Our target is the endonuclease/exonuclease/phosphatase domain-containing protein of Caerostris darwini, possibly just one domain of it: MAQLNNTIKNHNLDFISLNEPYLFDNSIINIPLNCTIVAAQPSPKAAIVIKSNLNSQHVFSNEELVIIMSEFNLQHHLIVSIYCPPSHNMDDNLDILKNYILKYNNLPCIILGDLNAKSRVWGRRDLDERGSKVLSFCHLMDLNIENTPDMPPTYSSSRGDSWIDLVITRNIEQNFSLTVSDEITNSDHNMLFVQYSPPGTNATANNSLNQNY

We start from this antibody Fv, numbered sequentially along each chain: VH: EVQLQESGPSLVKPSQTLSLTCSVTGDSIGLAVISWIRKFPGNKLEYMGYILNSGNTDYHPSLKSRISITRDTSKNQHYLQLSSVTTEDTATYYCANVLFDYWGEGTLVTVSA VL: DIVLTQSPATLSVTPGDSVSLSCRASQSVSRSLHWYQQKSHESPRLLIKYASTLESGIPSRFSGSGSGTDFTLSINSVETEDFGMYFCQQSSISPETFGGGTKLEIK

Folding the sequences together gives this model.
């Protein structure tokens, strides 16, 4: 959490998607100052940290999926943190997410998380079964995958590089950008920074990231 | 407060087209997509289908040849058409949102010669 | 189509009794099973979503359990307002399907 506080300050972040956050006694600890955390208890694997001054409403949460509705840039947004561990059947969380995207089909949506899925659409690994599921899901739900194969790996370890942390959107206006950071972290995952400033508002940069503690 | 209300004729002759309207009033933020469900005599419920904001539809396969779901976003209205009806289409017809946490009151449609 | 078999078809109880209603799926629906109540002349009301998550505004005497093919709705200490029809519904495999219902009635 100390690194998280510095990242929030250095990048002026509005909200943060966490996957596999560090837990002490089955709970997330050391919540950053002036932030609220949304996560299912006990032992969450996905969480959203959001500045306390942003208007937000809980929509759904379980161990691996957190959905909130937040108003910024004069618009309600659906904000999602999702974790799909490689050992778990992702279909359950994708089905839940599908239903909420349909329920709020008229809202812009930002989905961030480690999906443990591979495709040459967003990275430099061959399509796998999980990647096929993600592509099918995005096609059916009219979602855009913001990652491109030209970006740095989102995961690096002694076993190699992978592109498994995704940013997926729906109805996001112009002035949206995604970067994969090379900043040193305490994780094998790189941080992903999102910058979003929709038309008709003050030029406000809204930054979010997927961060596995 | 959110309300869903079905309307349309209560009696339809065999071989005709059943036409119903679902009107959505109040705060509709969680009601972007409206599904149609029917309840037969004997308490059997059947999902029928929905239409997305894009215009794409999802229909129950058994109804696909006879069903048409449309909408008018300016009126907050959704429409169901079921062609070539038989007495087996006699049911109470509901509209509901996708997660089925908001339901209309339902309207009984009888198909009888 | 996934067949959801609810049992018993009718359950007669006295207020204050605790009851369990069964829903069995013809193949796994994982946790994508939901429970509804429908009273006479009313629309269905969602009680439990995703097997065990209680819908907002539903009394805590209702609970759900199960995964895969076998699911249970439990009502601890039935109240007079609980009498009516109870349906399960699956959303895992298209098309979405409903069970045949269990009627909960006063003894």
């Amino acid at each position: 959490m100390a690194q998280l506080n510095n990242t929030i300050k250095n990048h002026n972040l509005d909200f943060i998607s966490l996957n596999e956050p560090y837990l002490f006694d089955n709970s997330i600890i050391n919540i950053p100052l002036n932030c609220t955390i949304v996560a299912a208890q006990p032992s969450p694997k996905a969480a959203i940290v959001i500045k306390s001054n942003l208007n937000s409403q809980h929509v759904f949460s379980n161990e691996e999926l957190v959905i909130i509705m937040s108003e910024f840039n004069l618009q309600h947004h659906l904000i999602v943190s999702i974790y799909c561990p490689p050992s778990h059947n992702m279909d359950d969380n994708l089905d839940i997410l599908k239903n909420y995207i349909l329920k709020y089909n008229n809202l812009p949506c930002i989905i961030l998380g480690d999906l443990n899925a591979k495709s040459r659409v967003w990275g430099r690994r061959d399509l796998d079964e999980r990647g096929s599921k993600v592509l099918s899901f995005c096609h059916l739900m009219d979602l855009n995958i913001e990652n491109t194969p030209d970006m740095p790996p989102t995961y690096s370890s002694s076993r190699g590089d992978s592109w498994i942390d995704l940013v997926i959107t729906r109805n996001i206006e112009q002035n949206f950008s995604l970067t994969v950071s090379d900043e040193i972290t305490n994780s094998d995952h790189n941080m992903l920074f999102v910058q979003y400033s929709p038309p008709g508002t003050n030029a406000t940069a809204n930054n979010s990231l997927n961060q596995n503690y | 407060e959110v309300q869903l209300q079905e309307s349309g004729p209560s009696l339809v002759k065999p071989s005709q087209t059943l036409s119903l309207t679902c009107s959505v009033t109040g705060d509709s933020i969680g009601l972007a997509v409206i599904s149609w469900i029917r309840k037969f005599p004997g308490n059997k419920l059947e999902y029928m289908g929905y239409i997305l904001n894009s215009g794409n539809t999802d229909y129950h396969p058994s109804l696909k040849s006879r069903i048409s779901i449309t909408r008018d976003t300016s009126k907050n209205q959704h429409y169901l058409q079921l062609s070539s009806v038989t007495t087996e289409d006699t049911a109470t017809y509901y509209c509901a949102n996708v997660l089925f946490d908001y339901w209309g009151e339902g309207t009984l449609v009888t198909v009888s010669a | 189509d996934i067949v959801l078999t609810q049992s018993p078809a009718t359950l007669s109880v006295t207020p204050g009794d605790s009851v369990s209603l069964s829903c069995r799926a013809s193949q796994s629906v994982s946790r994508s099973l939901h429970w509804y109540q429908q009273k006479s002349h009313e629309s269905p009301r969602l009680l439990i979503k995703y097997a065990s998550t209680l819908e907002s505004g539903i009394p805590s005497r209702f609970s759900g359990s199960g995964s895969g093919t076998d699911f249970t709705l439990s009502i601890n200490s039935v109240e007079t307002e609980d009498f009516g029809m109870y349906f399960c519904q699956q959303s895992s495999i298209s098309p979405e399907t409903f069970g045949g219902g269990t009627k909960l009635e006063i003894k």

Every structure and effect you will see comes from a prediction model, and real binding may differ.

## Variant 1: both third loops

Where heavy L99M and light S91D+E96Y are made, predicted affinity climbs. In CDR-H3, methionine keeps leucine's packing on target N99 and Y100 and also reaches K103. In CDR-L3, light S91 only grazed the target helix, whereas aspartate hydrogen-bonds to target N99. Light Y96 brushes target K98 and N99, where glutamate had no steady partner. We cannot divide the credit yet, and we carry all three forward.

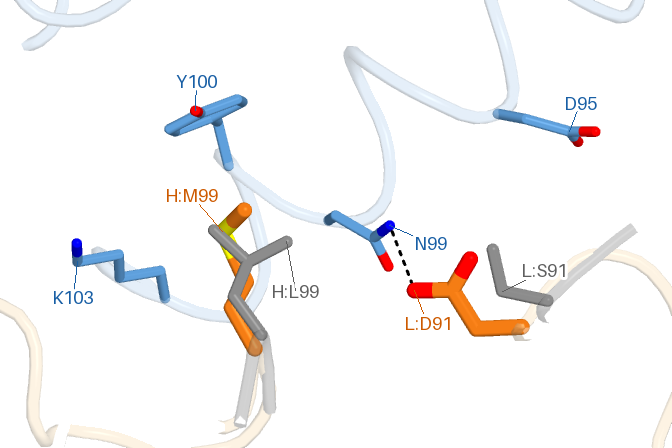
Heavy L99M and light S91D beside target D95, N99, Y100 and K103, with old side chains gray, new ones orange and target residues blue. The close-ups each come from a single predicted structure, whose polar contacts are dashed; some don't hold up in repeat predictions, and the text doesn't count them.

## Variant 2: heavy 101

Bottom line on heavy D101E: improved binding, as modelled. This CDR-H3 aspartate already formed a salt bridge with target K103. Glutamate keeps it and also packs against the lysine, so the extra methylene probably supplies useful reach and surface. We keep E101.

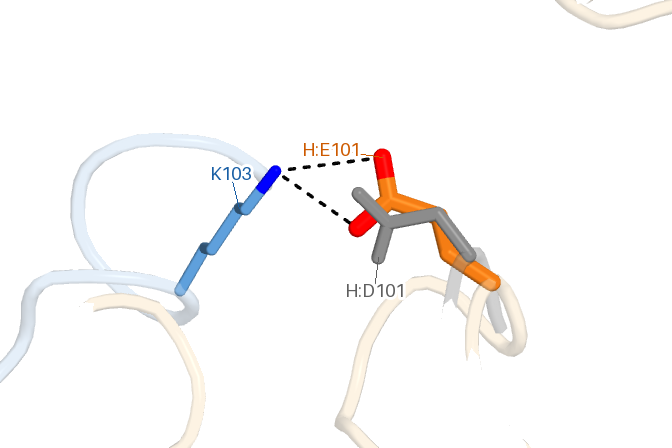
Heavy D101E beside target K103.

## Variant 3: heavy 30

The predicted affinity conferred by heavy G30P trails that of the best design so far. The CDR-H1 glycine grazed target K103 and Y104, while proline grazes N106 instead. Meanwhile, the hydrogen bond to target D92 passes from light S30 to the light R31 backbone. These small shifts explain little, though proline may restrict a loop that needs flexibility. Glycine stays.

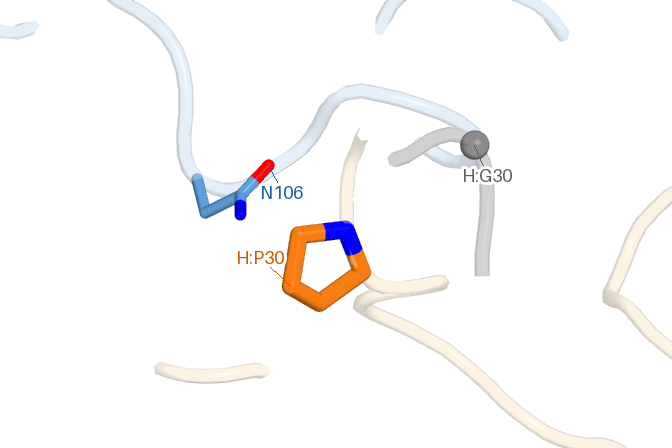
Heavy G30P near target N106, with the old binder laid onto the new pose.

## Variant 4: heavy 53

With heavy N53Y, computed affinity is essentially preserved. This CDR-H2 position faces a target loop. Tyrosine keeps the backbone hydrogen bond to target N105 and the packing on N106, and trades asparagine's bond to the N105 backbone for packing on that residue. The exchange seems roughly even, so we stay with asparagine.

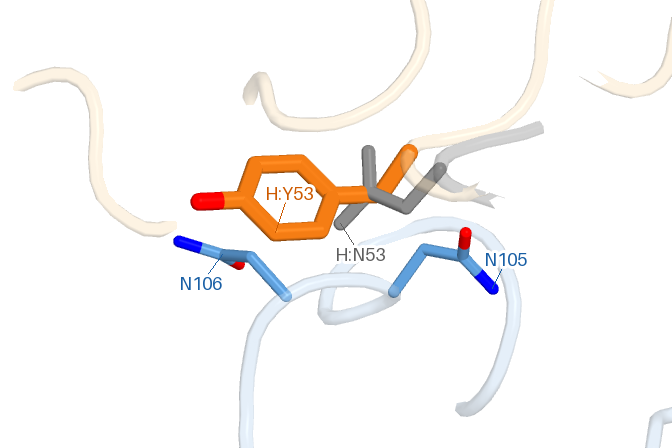
Heavy N53Y beside target N105 and N106.

## Variant 5: light 92

For light S92H, the bottom line is better predicted binding. Serine in CDR-L3 hydrogen-bonded to target D95. Histidine does that too, while packing on target D91 and D95, and light S32 now packs on D95 as well. A polar ring plausibly suits this acidic end of the helix because it covers surface while still donating a hydrogen bond. H92 joins the design.

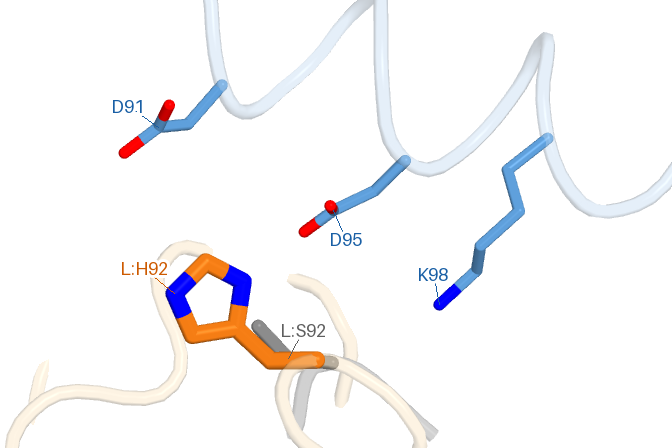
Light S92H beside target D91, D95 and K98.

## Variant 6: heavy 99

The modelled affinity with heavy M99L roughly equals that of the best design so far. Leucine packs on target N99 and K103 but loses Y100. Elsewhere, heavy L52 gains contact with target N105, while heavy I29 loses target H76 and heavy V98 loses K103. Either hydrophobic residue seems to serve, hinting that our first gain owed more to the light chain. We keep methionine.

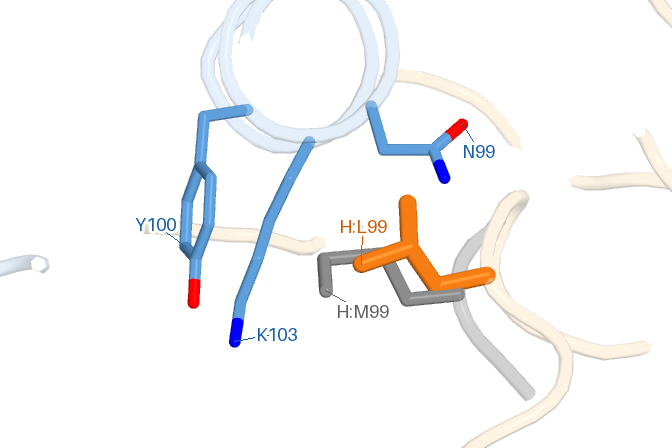
Heavy M99L beside target N99, Y100 and K103.

## Variant 7: heavy 101, light 30 and 50

Where heavy E101Y and light S30Q+Y50N are made, predicted affinity falls sharply. The model cannot place this antibody reliably, so we can discuss only the old contacts. Heavy E101 paired with target K103, light S30 hydrogen-bonded to target D92, and light Y50 lay against target I96 while bonding to N99. Losing both a charge pair and an aromatic surface could be costly, but no single change can be blamed. We keep none.

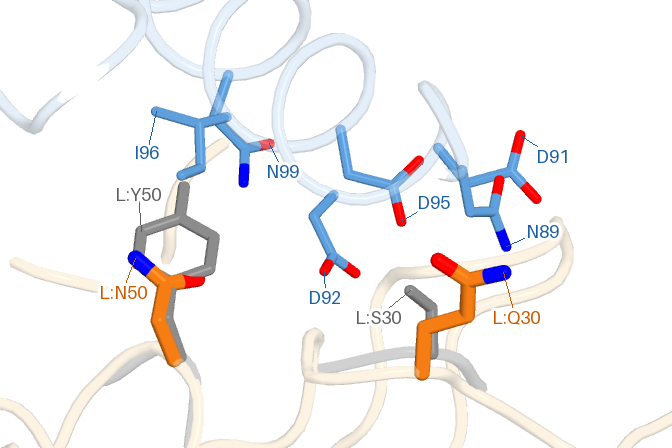
Light S30Q+Y50N near target D92, I96 and N99, with the variant laid onto the earlier design's pose.

## Variant 8: heavy 54, light 31 and 92

Bottom line on heavy S54D and light R31Q+H92L: much poorer predicted binding. Leucine still packs on target D95, but cannot hydrogen-bond to it and loses target D91. Light S32 lets go of D95 too. Glutamine only grazes target D92, where arginine packed, and heavy D54 finds no steady partner, where serine brushed target D142. A looser hold on the acidic patch is a plausible cause, though the changes are confounded. We discard all three.

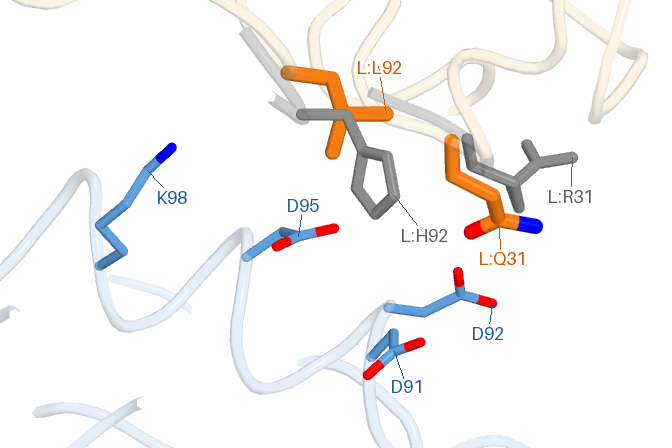
Light R31Q+H92L beside target D91, D92, D95 and K98.

## Variant 9: light 30

The expected affinity with light S30K about matches that of the best design so far. You might think a lysine would thrive among aspartates, but it forms no salt bridge. It trades serine's hydrogen bond to target D92 for packing on target D91, which light H92 stops contacting. Serine stays.

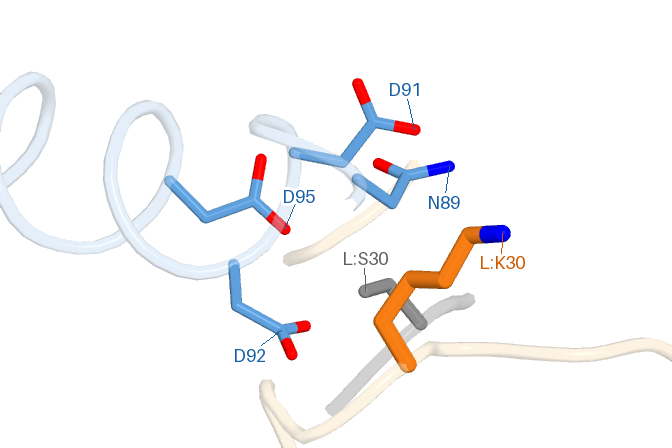
Light S30K beside target N89, D91, D92 and D95.

## Variant 10: heavy 54, light 31 and 50

With heavy S54A and light R31N+Y50F, predicted affinity holds about steady. In CDR-L2, phenylalanine gives up tyrosine's hydrogen bond to target N99 but packs on F60, I96, N99 and Y100, suggesting that the ring matters more than the hydroxyl. Light N31 keeps the packing on target D92 and bonds to it through its backbone. Heavy A54 merely brushes target N105. Gains and losses could be cancelling, and we adopt none of these.

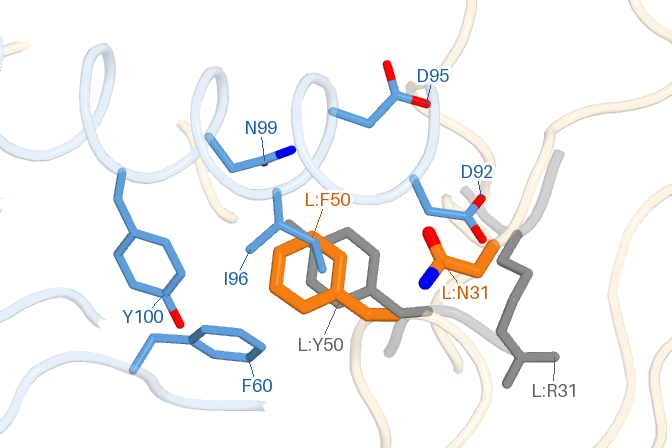
Light R31N+Y50F beside target F60, D92, I96, N99 and Y100.

## Variant 11: heavy 50 and 53, light 91

For heavy Y50D+N53T and light D91S, the model's bottom line is poorer binding. Light S91 retains aspartate's hydrogen bonds to target K98 and N99. Heavy T53 loses target N106 but adds a hydrogen bond to N105. Heavy D50 loses tyrosine's packing on target L102, although heavy L52 now contacts that leucine. Replacing a ring with a charge beside a hydrophobic residue is a reasonable suspect, but it is not tested alone. We leave these behind.

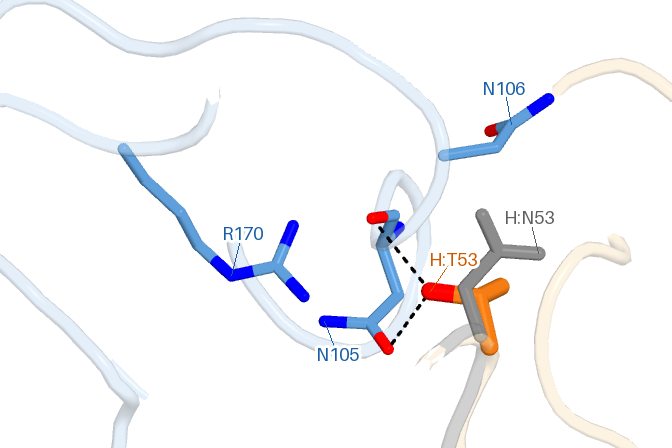
Heavy N53T beside target N105, N106 and R170.

## Variant 12: heavy 52 and 54, light 53

The predicted affinity conferred by heavy L52S+S54D and light T53I exceeds that of the best design so far. Light I53 packs on target F60, a hydrophobic strand residue, where threonine had no steady contact. Heavy D54 forms a salt bridge with target R170, despite sitting near the like charge of D142. Remember that it found no partner in variant 8. Heavy S52, like the leucine before it, hardly meets the target, but its smaller size may let the loops settle, and heavy A32 gains a backbone-to-backbone hydrogen bond with target K103. We carry all three forward and credit them jointly.

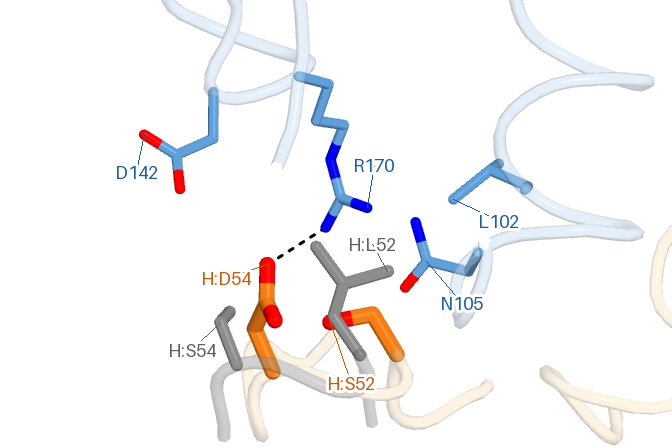
Heavy L52S+S54D beside target L102, N105, D142 and R170.

## Variant 13: heavy 52 and 54, light 92

Where heavy S52L+D54S and light H92S are made, modelled affinity slips. Heavy L52 packs on target N105, but the salt bridge to R170 disappears, as do heavy A32's backbone bond to target K103 and heavy Y50's packing on target L102. Light S92 still bonds to target D95 but loses target D91. Either chain could account for the drop, and we reject these reversions.

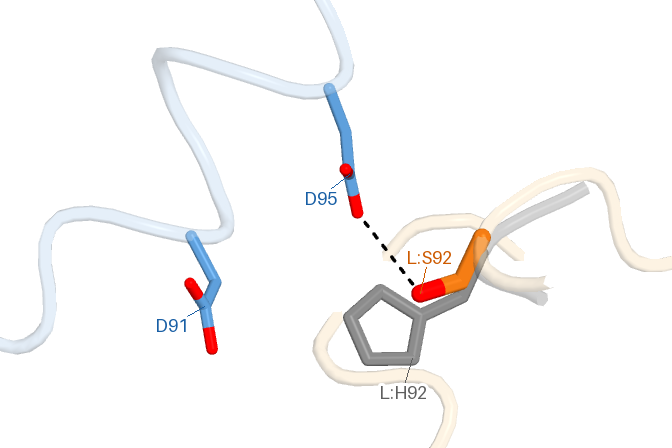
Light H92S beside target D91 and D95.

## Variant 14: light 92

Bottom line on light H92S alone: poorer predicted binding. Histidine packed on target D91 and bonded to D95, whereas serine here only grazes D95 and K98. Light S32 also loses its bond to D95. This supports the value of histidine, and it means the previous variant cannot establish what heavy 52 and 54 contribute. Histidine stays.

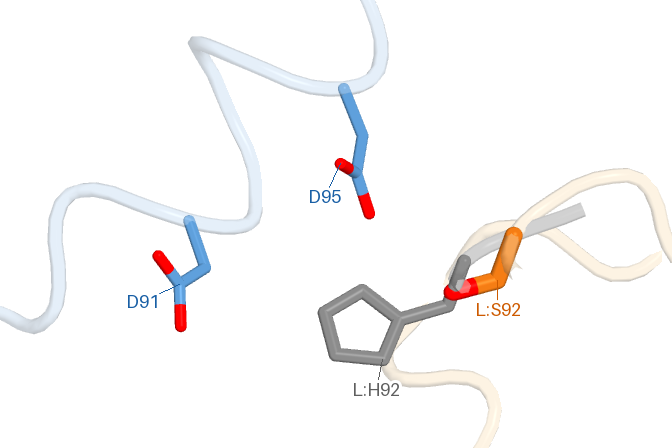
Light H92S beside target D91 and D95.

## Variant 15: heavy 53

The computed affinity with heavy N53V is about level with that of the best design so far. Valine keeps the backbone hydrogen bond to target N105 and packs on N105 and N106, although heavy A32 loses its backbone bond to target K103. As with tyrosine, the tolerance probably reflects a bond that needs no particular side chain. We retain asparagine.

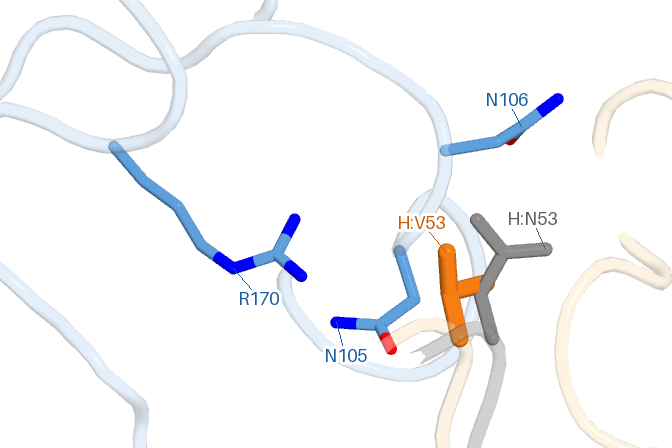
Heavy N53V beside target N105, N106 and R170.

## What this target wants

The best design overall is variant 12, predicted to bind far better than the start. It carries heavy L52S+S54D+L99M+D101E and light T53I+S91D+S92H+E96Y: VH: EVQLQESGPSLVKPSQTLSLTCSVTGDSIGLAVISWIRKFPGNKLEYMGYISNDGNTDYHPSLKSRISITRDTSKNQHYLQLSSVTTEDTATYYCANVMFEYWGEGTLVTVSA VL: DIVLTQSPATLSVTPGDSVSLSCRASQSVSRSLHWYQQKSHESPRLLIKYASILESGIPSRFSGSGSGTDFTLSINSVETEDFGMYFCQQDHISPYTFGGGTKLEIK

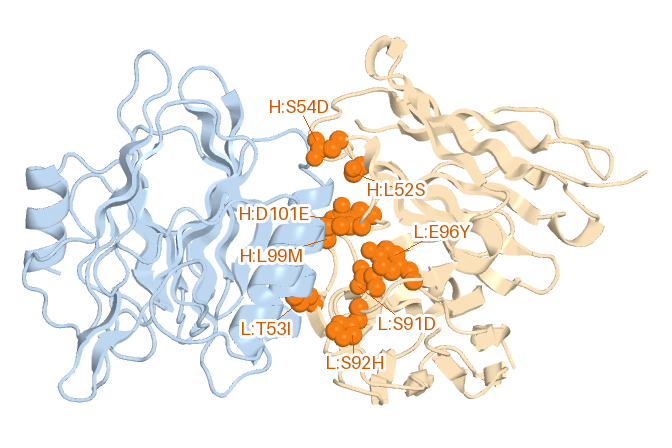
The final complex, with the target pale blue, the binder pale orange and side chains that differ from the start as orange spheres.

The predictions favor a binder that follows the chemistry of the target helix from D91 to K103. The clearest preferences are at its ends: histidine at light 92 against target D91 and D95, and glutamate at heavy 101 against target K103. Light 30 to 32 supply polar contacts to target D92 and D95, while light D91 and Y96 hydrogen-bond to target N99 and K98, respectively.

Between those ends, the model favors an aromatic ring at light 50 over target I96, methionine or leucine at heavy 99, and heavy Y50 and V98 against target L102. Beyond the helix, heavy I29 rests on target M69, H76 and Y104, and heavy 53 accepts varied side chains while its backbone holds target N105. Isoleucine at light 53 for target F60, and aspartate at heavy 54 for target R170, are supported only as a package with heavy S52.

The predictions argue against proline at heavy 30 and serine at light 92. Less certainly, because these changes came in groups, they discourage leucine at light 92, losing the acid at heavy 101, and replacing the ring at position 50 of either chain with a small polar side chain.